# Reading a nanobody interface with RsfS

The target is ribosomal silencing factor RsfS from Cyanophyceae.

Target sequence: MPAPAGDPIYCMALSAARAAEEKKGGDIVLLDVSQVSTLADYFLLVSGYSLTQVRAIARAIEEKVWDEWKQTPRRIEGQESASWILIDYADLIVHVIMQQERDYYDLESFWIQAQRVDLPIAG

Starting nanobody, numbered sequentially along its chain: QWQLVESGGGLVQAGGSLRLSCTASGRISSLGVMGWYRQTAGNEREWVAFITSSGRTNKADSVKGRFTISRDNAKNTVYLQMNSLKPEDTAVYYCARGYFPSPHPALADYWGQGTPVTVSS

Modelled complex:
Amino acid sequence: MPAPAGDPIYCMALSAARAAEEKKGGDIVLLDVSQVSTLADYFLLVSGYSLTQVRAIARAIEEKVWDEWKQTPRRIEGQESASWILIDYADLIVHVIMQQERDYYDLESFWIQAQRVDLPIAG
Amino acid sequence: QWQLVESGGGLVQAGGSLRLSCTASGRISSLGVMGWYRQTAGNEREWVAFITSSGRTNKADSVKGRFTISRDNAKNTVYLQMNSLKPEDTAVYYCARGYFPSPHPALADYWGQGTPVTVSS
Repeated sequence: MPAPAGDPIYCMALSAARAAEEKKGGDIVLLDVSQVSTLADYFLLVSGYSLTQVRAIARAIEEKVWDEWKQTPRRIEGQESASWILIDYADLIVHVIMQQERDYYDLESFWIQAQRVDLPIAG
Repeated sequence: QWQLVESGGGLVQAGGSLRLSCTASGRISSLGVMGWYRQTAGNEREWVAFITSSGRTNKADSVKGRFTISRDNAKNTVYLQMNSLKPEDTAVYYCARGYFPSPHPALADYWGQGTPVTVSS
């Protein structure tokens, strides 16, 4: 899907994705889930490869979203274990997940019904 | 829309068993994941187990070896078999549906009203 011009939630997701990339987060995917979930318009998924990195990615995302958009999450779940940290910005939900959890739950099979949205981030 | 109704809760002595049921008014074989959560007074909801539409399951460490989640798509029902119950399992148990298989209650978009379980010592 092409990037939606002028969508502030998309722009916030792009900021989060760039923060994740700066911390070497992998397999960064933005999904339009508005047709399959009542919770949000977008899910941003980011893989980490250690618990320390998952925490670092999540912190970097919070910092960048605050710096650029002055938004704080409604809630954050999973910080203690860090196997799957959820950052809830209402219309955007960010998932920072250990790669092994992502593989175990086969999350790719679930987003086939959602539309992937292009992210212009350096590859 | 989805309505989820739990049943099977009650009072049971430690070491006993209960089977909770969750019947959905929508089709639970559609996209998404069904799960069980529990809540004690003054605390947030805690994930217990989930089951995907393909039948894959996972459960919290605190209940491994004691609880089993299963589903019957023909009856639109998800079950939680709870064995070797402990007083620490006392809670209100909620059935929920979400899009992703996740331990996070924040990712559940439909909830039942809850069924209380009390495990006496």

All structures and outcomes here come from computation, and none from experiment.

## CDR3 and the target's hydrophobic face

With the starting nanobody as the template, what does the CDR3 mutation H104Y do?

Prediction: The modelled interface holds about steady, and the template keeps H104. Like histidine, tyrosine rests against target E77, W84 and L86 and hydrogen-bonds to the W84 backbone. The hydrogen bond to E77 disappears, as does binder P103's contact with target W84, suggesting that a flat ring matters more than either.

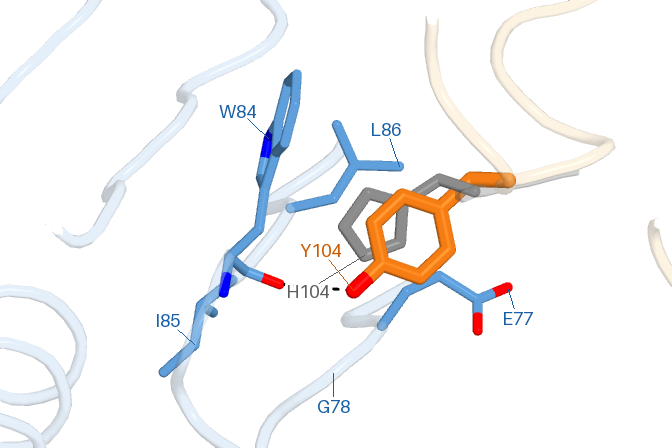
H104Y beside target E77, W84 and L86, with the old side chain gray, the new one orange and target residues blue. Here and below, any dashes link polar atoms that lie close in one sampled model; the text counts only contacts that most of the models share.

How does the CDR3 variant P101L fare?

Prediction: The modelled interface deteriorates sharply, so P101 stays. The proline sits against target Y105, L107 and F110, whereas the leucine variant cannot be placed reliably. Proline's compact ring may both fit this helical patch and hold the loop in shape.

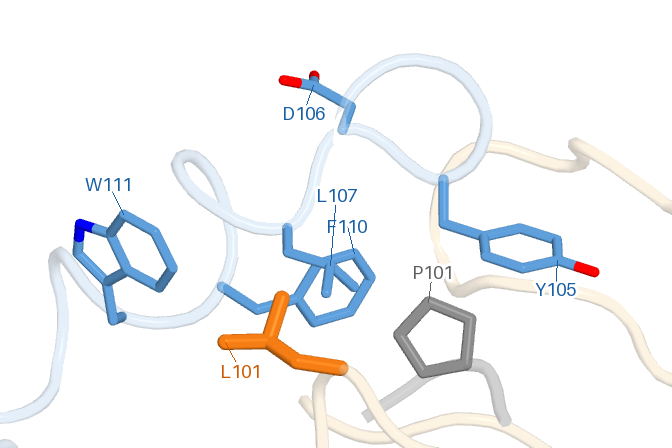
P101L laid onto the template's pose, near target Y105, L107 and F110.

What follows from F100H, one position earlier?

Prediction: There is little change in the modelled interface, and F100 remains. Histidine preserves phenylalanine's contacts with target F43, W84, L107 and F110 but gives up L45. Binder L31 also loses target Q113, and binder P101 loses target L107. A smaller, more polar ring seems tolerable here.

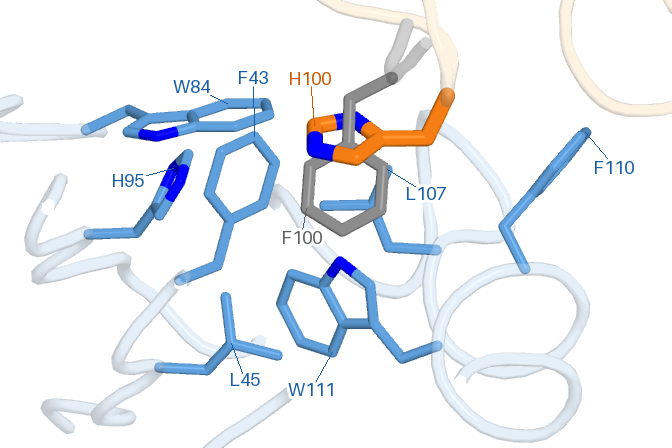
F100H among target F43, L45, W84, L107 and F110.

And F100R at the same position?

Prediction: This mutation makes the modelled interface deteriorate severely and is set aside. No dependable pose emerges, so arginine's contacts are unknown. Phenylalanine's partners are all hydrophobic, and burying a long, charged side chain among them is probably costly.

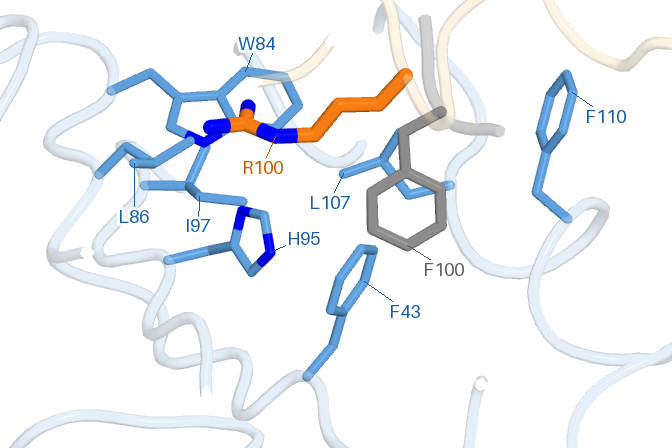
F100R superimposed on the template's pose, near target F43, W84, L107 and F110.

What is the effect of H104D in CDR3?

Prediction: The modelled interface deteriorates, and H104 is retained. The variant's placement is uncertain, but aspartate has no ring to lay against target W84 and L86. It would also put a negative charge near target E77, histidine's hydrogen-bond partner, which may repel it.

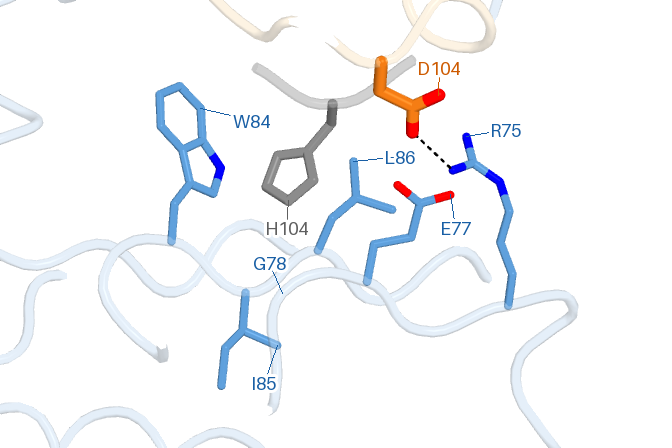
H104D near target R75, E77, W84 and L86.

## CDR1 and CDR2 at the rim

What happens with L31I in CDR1?

Prediction: The modelled interface improves, and this variant becomes the template. Leucine touches only target Q113, while isoleucine also reaches target V36. Branching closer to the backbone may present the same hydrophobic bulk more usefully to this target loop.

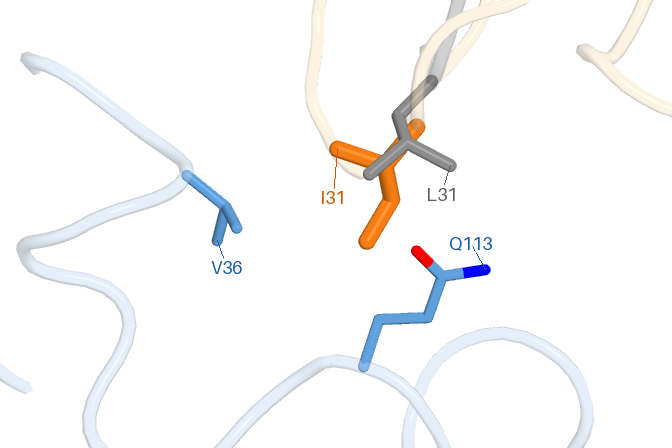
L31I beside target V36 and Q113.

How does R56K in CDR2 compare with the template?

Prediction: With lysine the modelled interface deteriorates, so R56 stays. Both residues form a salt bridge with target D106, but only arginine also packs against it. Its broad guanidinium group apparently offers something that positive charge alone does not.

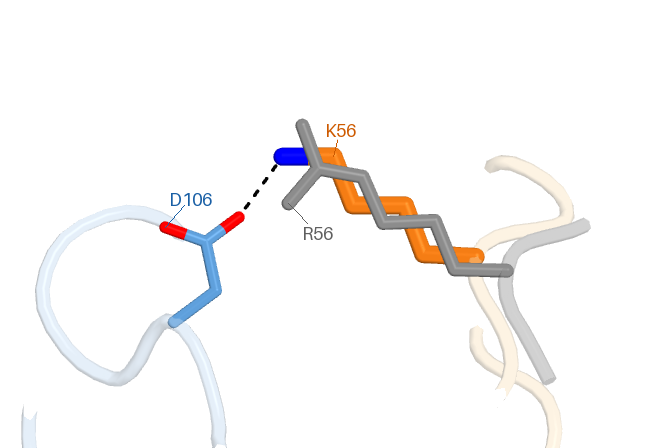
R56K beside target D106.

What does N58T, further along CDR2, do?

Prediction: It improves the modelled interface, and T58 joins I31 in the template. Asparagine both touches and hydrogen-bonds to target Y104, whereas threonine keeps just the packing. Its methyl group may suit the aromatic ring, though the contacts alone do not explain the gain.

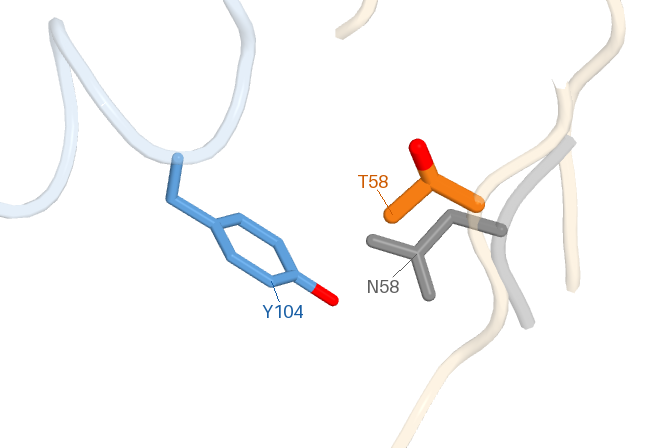
N58T beside target Y104.

What about the neighbouring mutation K59Y?

Prediction: The modelled interface deteriorates, and the template keeps K59. The lysine's backbone hydrogen-bonds to target Y104, a residue that the new tyrosine only grazes. Since the lost bond belongs to the main chain, the bulky ring may act indirectly by shifting this stretch of CDR2.

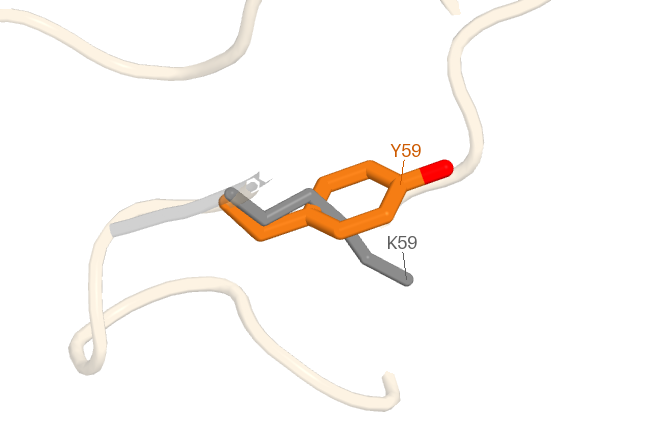
K59Y, with no target residue near enough to be drawn.

## Around target F110

Back in CDR3, how does F100L fare?

Prediction: The modelled interface improves, and L100 is carried forward. In the template, phenylalanine meets target F43, L45, H95, L107 and F110. Leucine keeps only F43 and F110, and binder H104 loses its hydrogen bond to target E77, so the contacts do not account for the gain. Taken with the histidine and arginine variants, this suggests a site that accepts uncharged side chains and fits a moderate aliphatic one most comfortably.

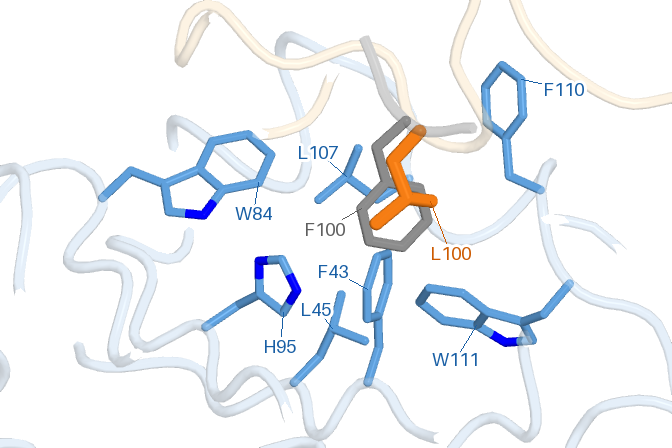
F100L among target F43, L45, H95, L107 and F110.

What results from Y99L next door?

Prediction: A large deterioration of the modelled interface follows, and Y99 stays. Tyrosine lies against target V33, V36, F43 and F110 and hydrogen-bonds to the F110 backbone. Leucine keeps those packing partners and adds target S37, while binder I31 gains target F110 and A114, but the hydrogen bond is gone. The extra contacts seem unable to replace that bond and the aromatic ring.

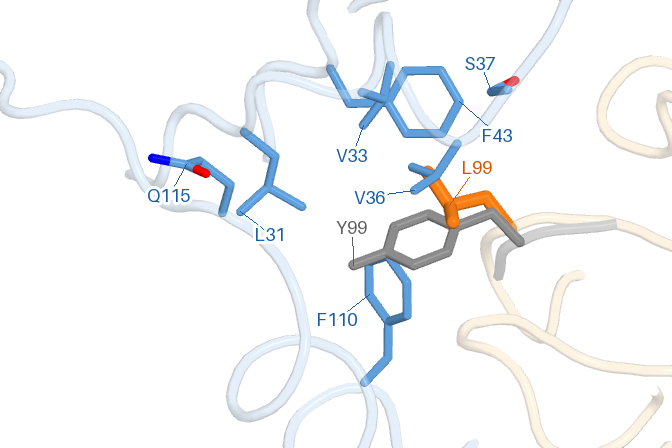
Y99L among target V33, V36, S37, F43 and F110.

How does the interface respond to T52M in CDR2?

Prediction: The modelled interface deteriorates, leaving T52 in place. Threonine nestles against target F110, while methionine, despite its length, only brushes target Y105 and F110. The space probably suits a short side chain better than a long, flexible one.

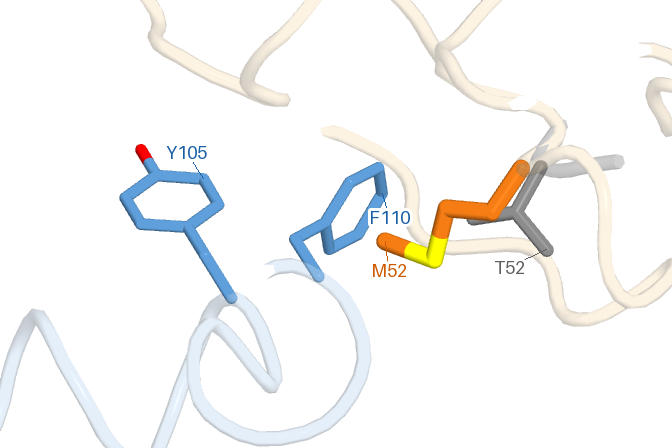
T52M near target Y105 and F110.

## Along the length of CDR3

What does H104R do to the current template?

Prediction: The modelled interface deteriorates greatly, and the mutation is dropped. Arginine still touches target E77 and bonds to the target W84 backbone, but loses histidine's packing against W84 and L86. Binder W47 and P103 also part from target Y105 and W84, respectively. A positive charge near E77 appears to be no substitute for the ring.

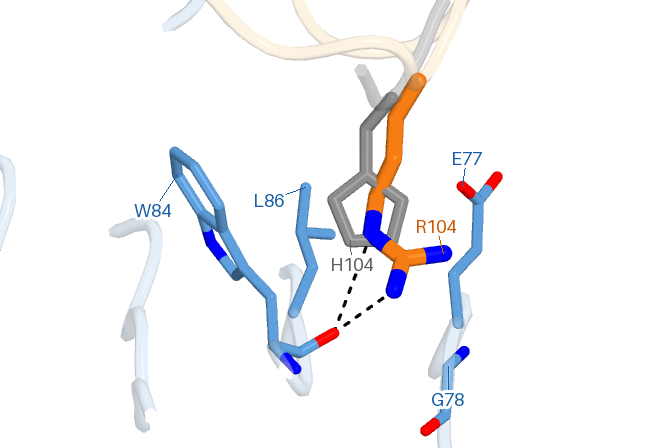
H104R beside target E77, W84 and L86.

What is the effect of Y110S, at the end of CDR3?

Prediction: Serine makes the modelled interface deteriorate, so Y110 is kept. Tyrosine leans on target T38, whereas serine finds no lasting partner, and binder D109 loses its hydrogen bond to the T38 backbone. The large ring may help hold this end of CDR3 against the target loop.

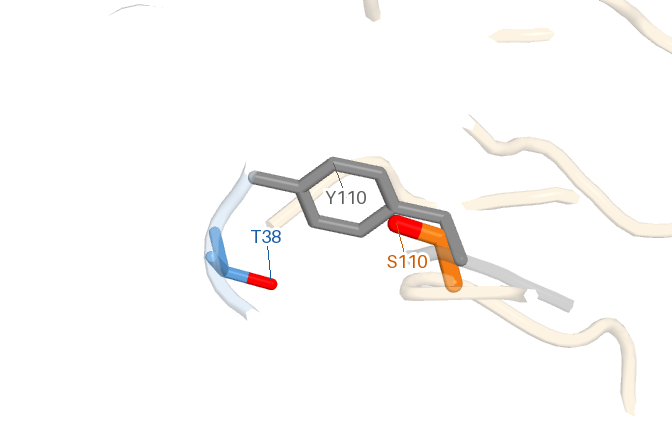
Y110S beside target T38.

How does P101L fare now that the template carries I31, T58 and L100?

Prediction: Again the modelled interface deteriorates sharply, and P101 remains. Proline still contacts target Y105, L107 and F110, and the leucine variant again lacks a trustworthy pose. The preference for proline over leucine thus seems to hold with either phenylalanine or leucine at binder position 100.

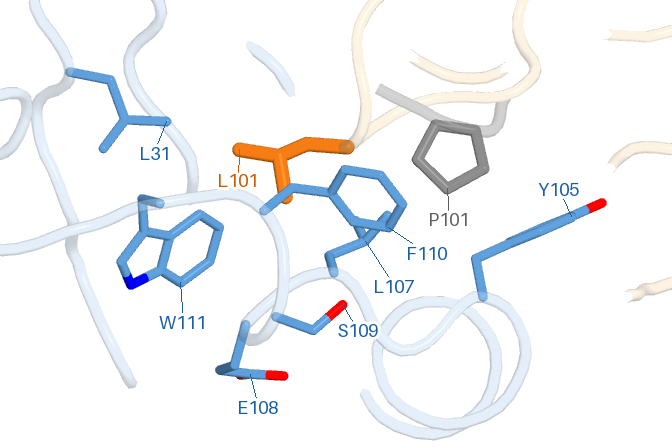
P101L overlaid on the current template's pose, near target Y105, L107 and F110.

What happens with H104T?

Prediction: The deterioration of the modelled interface is large, and H104 stays. Threonine hydrogen-bonds to target E77 but forfeits histidine's packing against target E77, W84 and L86, along with the bond to the W84 backbone. Of the replacements here, only tyrosine matches histidine, which points to an aromatic ring as the useful feature.

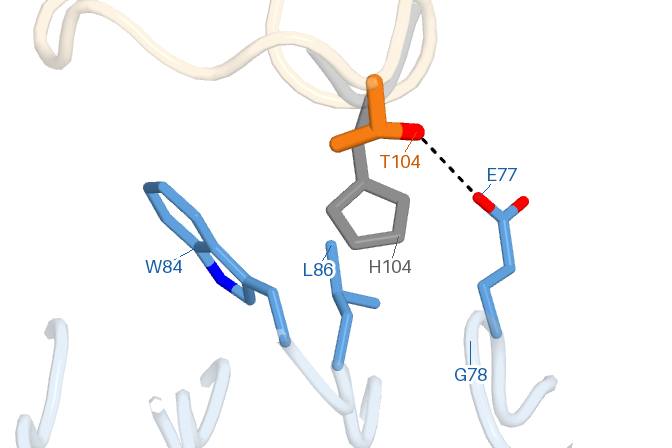
H104T near target E77, W84 and L86.

How does Y99N compare with the template?

Prediction: The modelled interface deteriorates steeply, so the template retains Y99. Asparagine hydrogen-bonds to target S37 and the V36 backbone and touches S37 and F43. It loses tyrosine's packing against target V33, V36 and F110 and the bond to the F110 backbone. Together with Y99L, this suggests that the position needs hydrophobic surface and a far-reaching polar group at once.

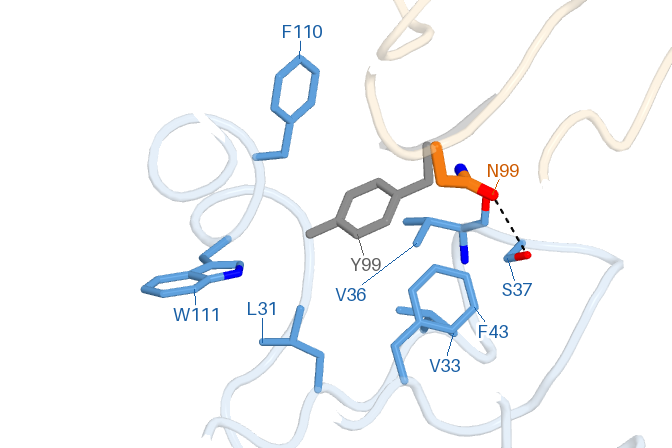
Y99N among target V33, V36, S37, F43 and F110.

What does S102Y do in the middle of CDR3?

Prediction: The modelled interface deteriorates, and S102 is kept. Serine touches only target W84, whereas tyrosine packs against target E77, W84 and L86 and bonds to the E77 and W84 backbones. Binder L100 gains target W84, and binder R56 and H104 gain hydrogen bonds to the target's Y104 backbone and E77, respectively.

In exchange, binder R56 loses its salt bridge to target D106, binder H104 its bond to the target W84 backbone, and binder W47 its contact with target Y105. Tyrosine may compete for the surface that H104 uses and so shift the whole nanobody.

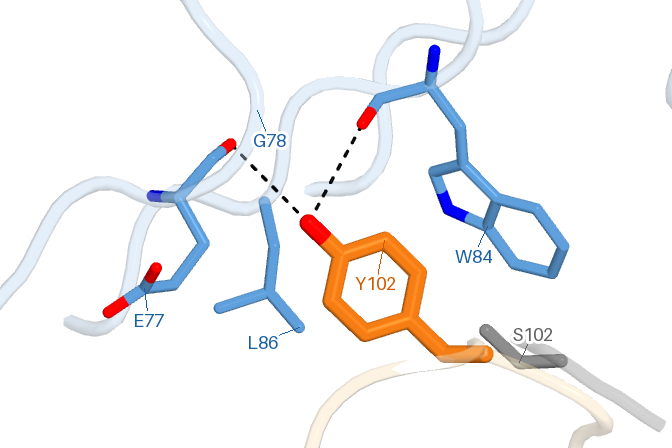
S102Y beside target E77, W84 and L86.

## The whole interface

The best design carries L31I, N58T and F100L. Its modelled interface improves greatly on the starting one and is predicted with confidence.

Final sequence: QWQLVESGGGLVQAGGSLRLSCTASGRISSIGVMGWYRQTAGNEREWVAFITSSGRTTKADSVKGRFTISRDNAKNTVYLQMNSLKPEDTAVYYCARGYLPSPHPALADYWGQGTPVTVSS

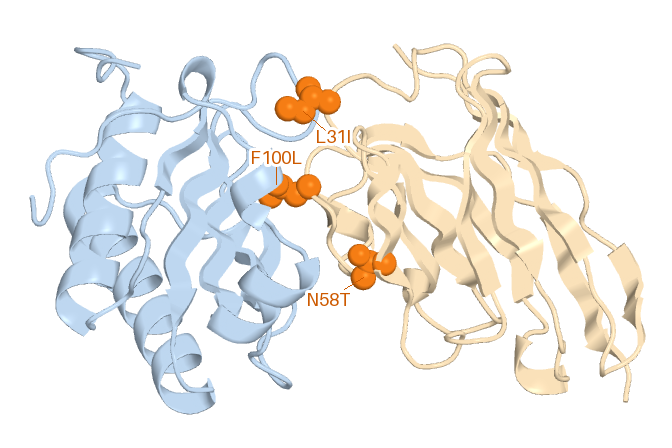
The final complex, with the target pale blue, the binder pale orange and the side chains from L31I, N58T and F100L as orange spheres.

The predictions favor a binder whose CDR3 covers the target's hydrophobic surface around F43, W84, L86 and F110. On the binder, that means tyrosine at 99 for packing and a hydrogen bond to the target backbone, an uncharged residue at 100 with leucine the best tried, and proline at 101. A small residue suits 102, an aromatic ring suits 104, and tyrosine at 110 accompanies binder D109 against target T38.

At the rim, they favor compact, branched side chains at binder positions 31, 52 and 58, arginine at 56 facing target D106, and lysine at 59 with its backbone bond to target Y104.

They disfavor arginine at binder position 100, added bulk at 52, 59 or 102, and removal of the rings at 99, 101, 104 or 110. Extra contacts alone are a poor guide, since a side chain that adds some can displace others that appear to matter more.